The target was the bacterial molybdopterin synthase sulfur carrier subunit.

Target sequence: MMSKIRTTIKFFASMKDAIGERERTVLLPEGSNVDYILKDLKNQYPKLAKMIDCSFIALNEEYALKHTLLKEGDSLAIIPPVSGG

Starting nanobody, numbered sequentially along the chain: QVQLVESGGGLVQAGGSLRLSCAASGRISSNDILAWFRQAPGKEREFVAAVAGNGYAKYADSVKGRFTISRDNAKNTVFLQMNSLKPEDTAVYYCAALVFLSGYDDGEIAFYWGQGTQVTVSS

Predicted structure:
Amino acid sequence: MMSKIRTTIKFFASMKDAIGERERTVLLPEGSNVDYILKDLKNQYPKLAKMIDCSFIALNEEYALKHTLLKEGDSLAIIPPVSGG
Amino acid sequence: QVQLVESGGGLVQAGGSLRLSCAASGRISSNDILAWFRQAPGKEREFVAAVAGNGYAKYADSVKGRFTISRDNAKNTVFLQMNSLKPEDTAVYYCAALVFLSGYDDGEIAFYWGQGTQVTVSS
Repeated sequence: MMSKIRTTIKFFASMKDAIGERERTVLLPEGSNVDYILKDLKNQYPKLAKMIDCSFIALNEEYALKHTLLKEGDSLAIIPPVSGG
Repeated sequence: QVQLVESGGGLVQAGGSLRLSCAASGRISSNDILAWFRQAPGKEREFVAAVAGNGYAKYADSVKGRFTISRDNAKNTVFLQMNSLKPEDTAVYYCAALVFLSGYDDGEIAFYWGQGTQVTVSS
């Protein structure tokens, strides 16, 4: 049985408005990194790819790079540099 | 609340350089994001660049490689170094602060805006 980790994704500002969710809990393979989530979101929402690329990522309230590994119970905030709309 | 005052705008020839500054005061922390936006006549305000407290920066595609954003956390000041300026860069440039009102718990960000500084790039 493959180990899975639980991560909560929080969407801010225009990201929240475009996706229609404030947060989402996902199960990911152990060893996943921030980039795994960003690529998955870009696949689900291709029109948001530029917004995602310009977004800041905070992992457990600390700004993180996309190579950062995820752990069980991590909270990841996606913060676009634009207001909603 | 947060107050933002821009400076450094002016008239410059195409190919020239200009450095904008923005002093932020009030409730600003290193978790907050400082940014520059711009608005040309008859157009919508558009994102230019933003920087987090740890120095991570994001840029609009139209300015990558020409503009550099930075911040001095001790002085709560954000800078925009604009090189290789083009007439298309002509706009009012606005400093902005993206302030997390309740941390990351509720997804709320307050936007604070400066009054703007005019940048005019002549051909």

All structures and changes in binding reported here were predicted by computation, not measured.

The first design applied Y56->F + Y104->S to the starting nanobody, the initial reference. In CDR2, Y56 had rested against target Y63, A64 and L65; in CDR3, Y104 had met target F12, A58, E61 and I79. The variant's predicted affinity decreased. No reliable binding pose emerged. Serine may have left a gap where the ring had been, although the mutations were not separated.

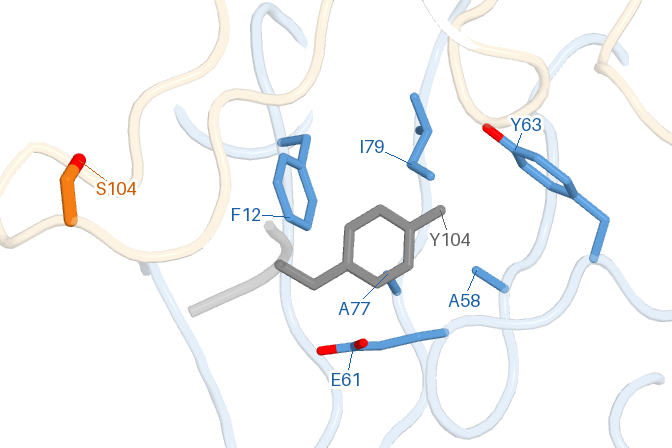
Y104->S overlaid on the earlier pose near target F12, A58, E61 and I79, with the old side chain gray, the new one orange and target residues blue. Only one of the repeated predictions is pictured each time, with dashes for its possible hydrogen bonds; only those that persist from model to model count as bonds in the text.

F100->L altered a CDR3 residue that lay against target F12 and I79. Scoring placed it far above the reference, which it replaced. Leucine kept both contacts, and hydrogen bonds appeared from binder N54, D106 and G107 to target Y63, K16 and A13, respectively. The smaller hydrophobic side chain probably let the loops settle more closely.

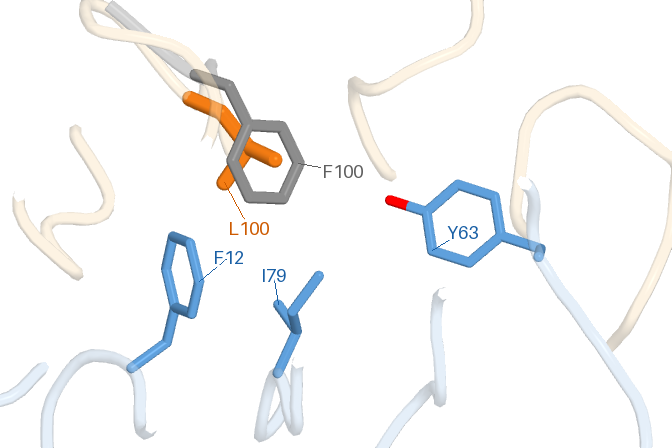
F100->L beside target F12, Y63 and I79.

A52->F + Y104->M changed a CDR2 alanine touching target F56 and Y63, and the tyrosine then contacting target F12, A58, E61 and A77. For predicted binding, the pair was strongly detrimental. The complex could not be modelled confidently. A ring may have crowded the alanine's site, or methionine may have replaced tyrosine poorly.

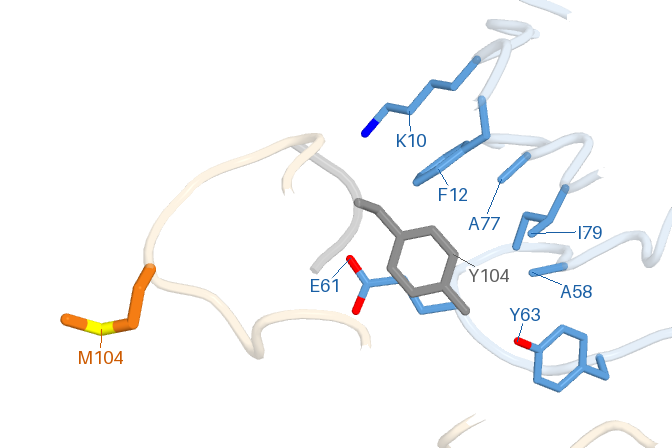
Y104->M overlaid on the earlier pose near target F12, A58, E61 and A77.

I33->L + Y56->L + F111->I spanned all three CDRs. I33 had touched target F56 and Y63, Y56 the target stretch Y63 to L65, and F111 target V82 and S83. Predicted affinity increased, and this design became the reference. L33 and I111 kept those partners, while L56 only grazed target F56, A64 and L65. Aliphatic side chains may have fitted more easily than the two rings, but no mutation could be credited individually.

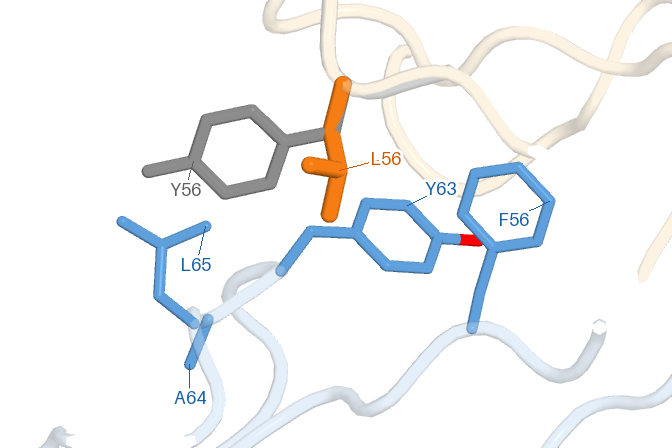
Y56->L beside target F56, Y63, A64 and L65.

In A52->P + L100->M + G107->P, the alanine had contacted target F56 and Y63, the leucine target F12 and I79, and the CDR3 glycine's backbone had hydrogen-bonded to target A13 and K16. The design scored far below the reference in the prediction and had no dependable pose. Proline restricts the backbone and lacks an amide hydrogen, so either proline could have disturbed its loop.

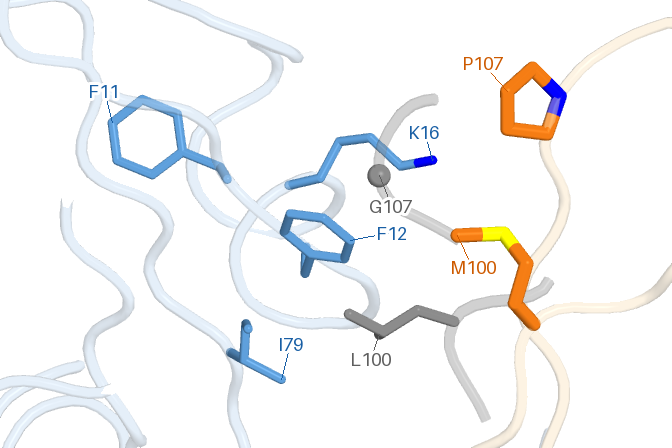
G107->P + L100->M overlaid on the earlier pose near target F12, K16 and I79.

V51->W enlarged a CDR2 residue that only brushed target F56. As far as modelled binding went, it was highly detrimental. Tryptophan made no stable target contact. This position usually faces the nanobody core, where the bulk may have distorted CDR2.

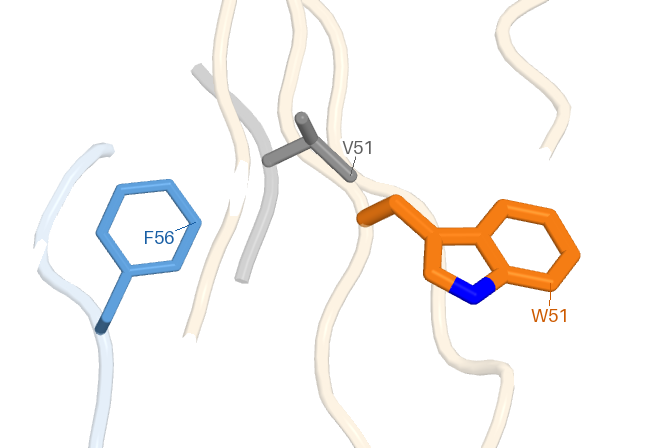
V51->W near target F56.

L100->F + I111->F restored two starting residues, replacing side chains against target F12 and I79, and target V82 and S83, respectively. Predicted affinity fell sharply. Both rings kept those partners, but binder D105, D106 and G107 lost backbone hydrogen bonds to target R22 or K16. As in the earlier comparison at position 100, extra bulk appeared to compromise the seating of CDR3.

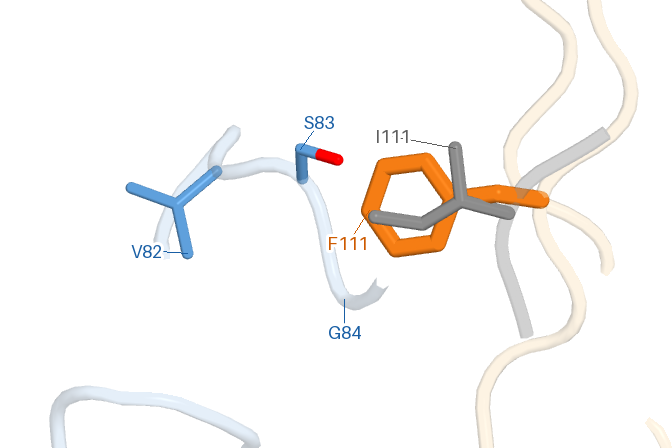
I111->F beside target V82, S83 and G84.

L33->M + G103->F + E108->D involved a leucine against target F56 and Y63, a CDR3 glycine skimming target F12, and a glutamate salt-bridged to target K16. Scoring put the design well beneath the reference, by a large margin. M33 traded target Y63 for I79, and the shorter D108 lost the salt bridge. F103 reached target A58, E61 and I79, apparently displacing binder Y104, which lost target F12, A58 and A77.

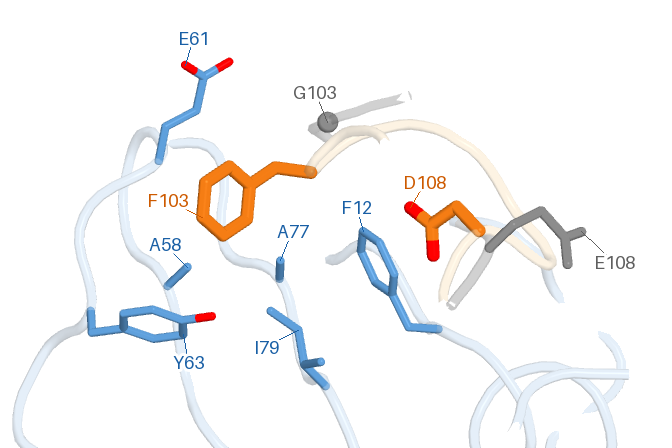
G103->F + E108->D near target F12, A58, E61 and I79, with the old binder overlaid on the new pose.

In L33->I + A110->R + I111->F, L33 had met target F56 and Y63, I111 target V82 and S83, and A110 in CDR3 had no lasting partner. The combination was detrimental to predicted binding. The three positions' contacts were unchanged and binder Y104 gained target I79, so contacts did not explain the decline.

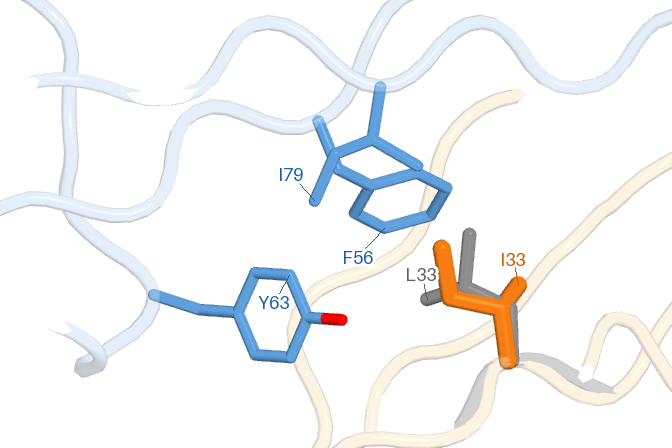
L33->I beside target F56, Y63 and I79.

G107->Y added a side chain where the backbone had bonded to target A13 and K16. Predicted affinity was roughly maintained, and the reference was kept. Tyrosine preserved the A13 bond, lay against target K10, K16 and R22, and hydrogen-bonded to target E23. Binder D105 and D106 lost their backbone bonds to target R22 and K16, perhaps offsetting these gains.

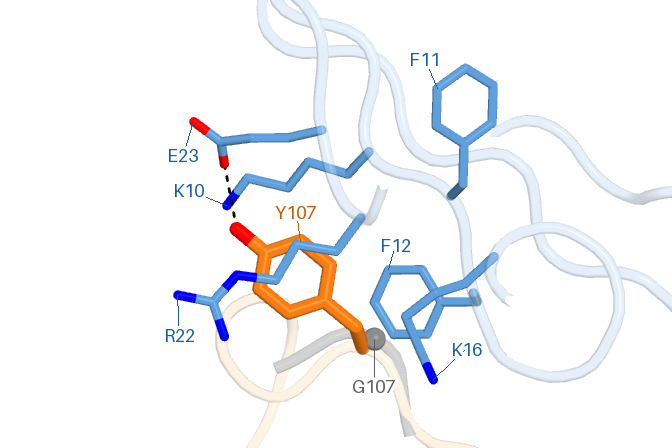
G107->Y among target K10, K16, R22 and E23.

L33->F + K58->F + Y104->R replaced the leucine on target F56 and Y63, a CDR2 lysine on target C54 and F56, and the tyrosine on target F12, A58, E61 and A77. The design scored far below the reference, with no trustworthy pose predicted. Two new rings may have crowded target F56, or arginine may have suited the partly nonpolar tyrosine site poorly.

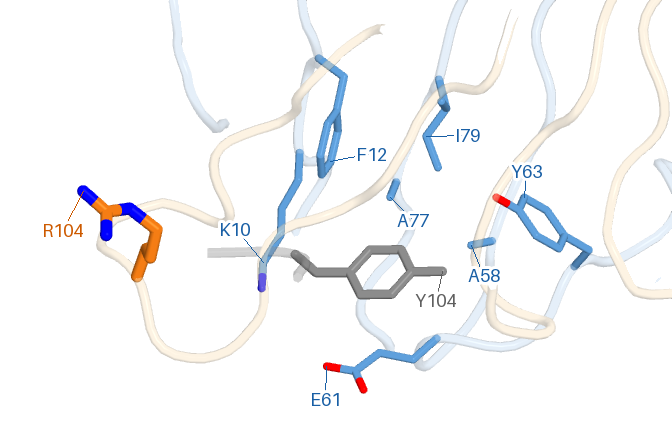
Y104->R overlaid on the earlier pose near target K10, F12, A58 and E61.

Y59->R changed a CDR2 residue in marginal contact with target C54. For predicted binding it was essentially neutral, and it was not retained. Arginine found no steady partner, consistent with a peripheral position, although binder I111 lost contact with target V82.

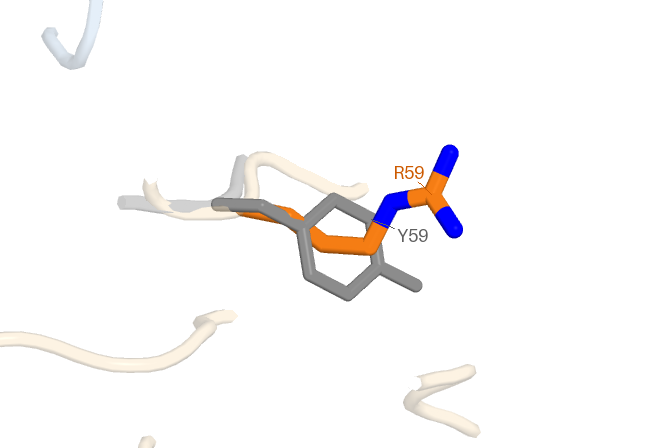
Y59->R, with no target residue close enough to be drawn.

L56->I + G107->Y altered the leucine grazing target F56, A64 and L65, and the glycine bonded to target A13 and K16. Predicted affinity rose, making this the new reference. I56 packed against target F56, Y63, A64 and L65, Y107 repeated its earlier contacts, and binder D105 formed a salt bridge with target K10. Since G107->Y alone had been neutral, the gain probably came from isoleucine's closer fit, alone or together with the tyrosine.

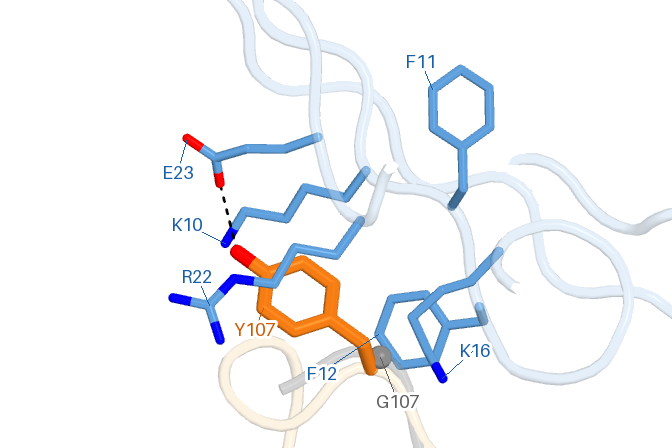
G107->Y beside target K10, F12, K16, R22 and E23.

L33->I + A50->G changed two residues on target F56, the leucine also touching target Y63. Scoring placed the design about level with the reference, which stood. I33 kept both partners, whereas G50 scarcely reached target F56 and binder I56 lost it. The CDR2 alanine's methyl group thus seemed dispensable.

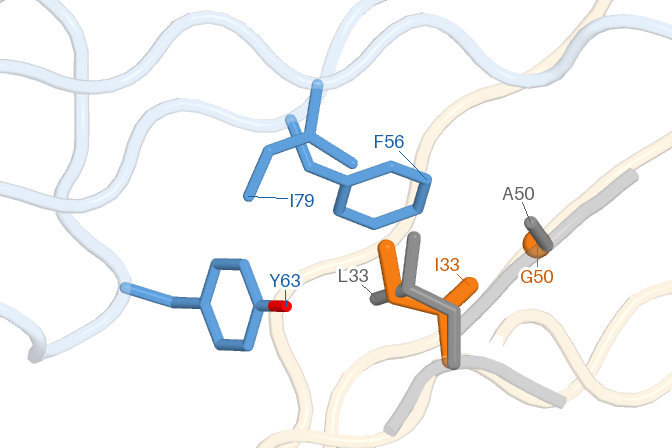
L33->I + A50->G beside target F56, Y63 and I79.

L98->A + G103->L + Y104->F lay wholly in CDR3. L98 had touched target P81, and G103 had skimmed target F12. Y104 had contacted target F12, A58, E61 and A77, with a backbone bond to target K10. The set was strongly detrimental to predicted binding. None of the new residues held a steady contact, and binder D105 lost its salt bridge, suggesting that the loop had shifted.

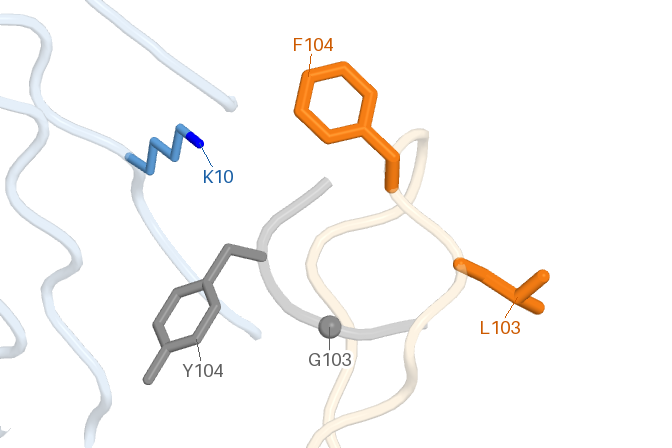
Y104->F + G103->L near target K10, with the old binder overlaid on the new pose.

L33->I was then made alone, at the CDR1 contact with target F56 and Y63. Predicted affinity was about unchanged, and leucine was kept. Isoleucine met the same two rings, which apparently accepted either isomer.

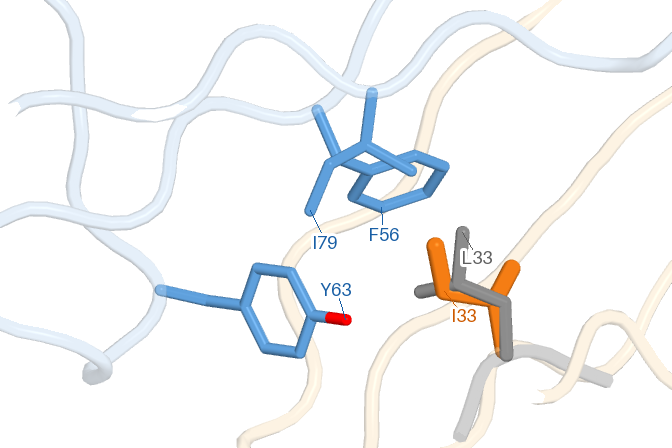
L33->I near target F56, Y63 and I79.

A52->Y + A57->M + Y104->L replaced the alanine on target F56 and Y63, another CDR2 alanine just reaching target F56, and the tyrosine spanning target K10, F12, A58, E61 and A77. The design scored far below the reference and gave no credible predicted pose. Crowding in CDR2 and loss of the CDR3 ring were both plausible causes.

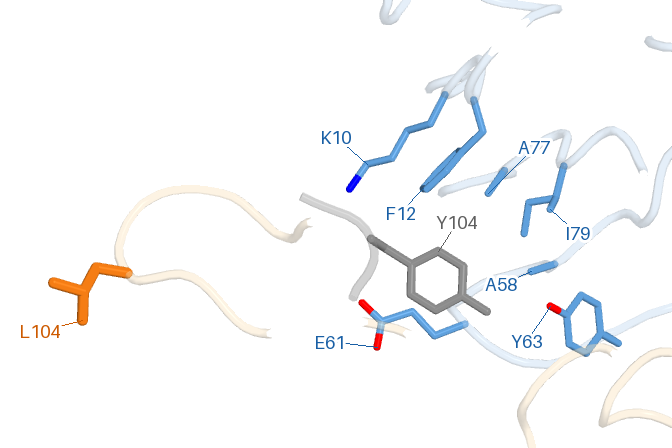
Y104->L overlaid on the earlier pose near target F12, A58, E61 and A77.

K58->T + Y104->L + I109->L changed the lysine on target C54 and F56, the same tyrosine, and a CDR3 isoleucine against target F12, A13, I79 and P80. The combination was severely detrimental to predicted binding. Its pose was uncertain, so the loss could not be traced to particular contacts.

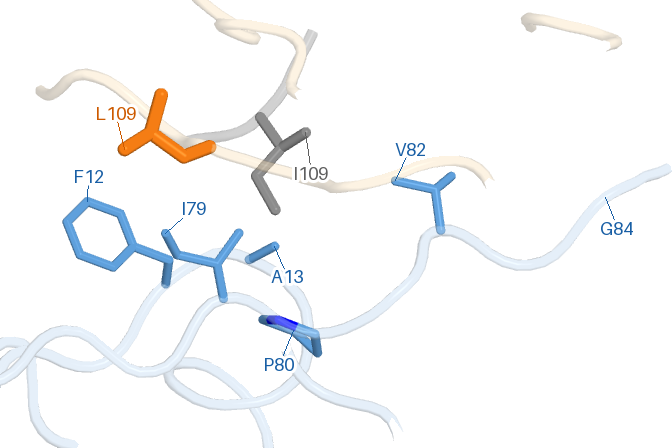
I109->L overlaid on the earlier pose near target F12, A13, I79 and P80.

The best design overall was therefore the one produced by L56->I + G107->Y. It carried I33->L + Y56->I + F100->L + G107->Y + F111->I relative to the start, with far better predicted binding and a confidently modelled interface.

Final sequence: QVQLVESGGGLVQAGGSLRLSCAASGRISSNDLLAWFRQAPGKEREFVAAVAGNGIAKYADSVKGRFTISRDNAKNTVFLQMNSLKPEDTAVYYCAALVLLSGYDDYEIAIYWGQGTQVTVSS

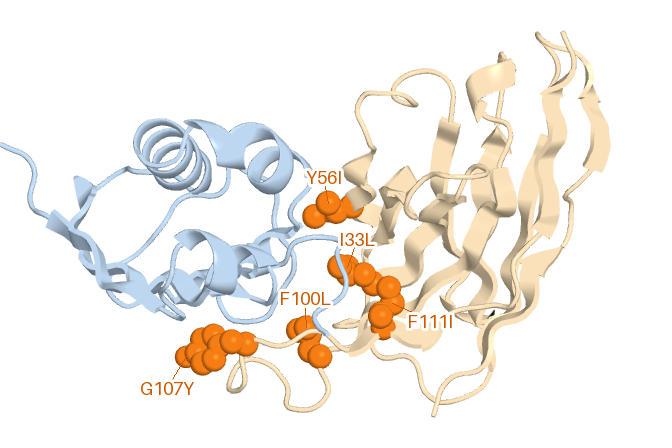
The final complex, with the target pale blue, the binder pale orange and side chains differing from the start as orange spheres.

The predictions favored compact hydrophobic side chains against the target's aromatic residues. Around target F56 and Y63, this meant leucine or isoleucine at binder position 33, alanine at 52 and isoleucine at 56, with K58 alongside. Against target F12, leucine rather than phenylalanine at binder position 100 gave the clearest single gain, and I109 and Y104 covered the adjoining surface. Binder D105 and E108 supplied negative charges for target K10 and K16. Position 107 accepted glycine or tyrosine, both keeping the backbone bond to target A13, and isoleucine at 111, beside target S83, featured in the better designs.

The predictions argued against tryptophan at binder position 51 and phenylalanine at 100. Every design that replaced A52, G103 or Y104 also fared worse, although each carried other mutations, so preserving these three was a cautious choice rather than a demonstrated requirement.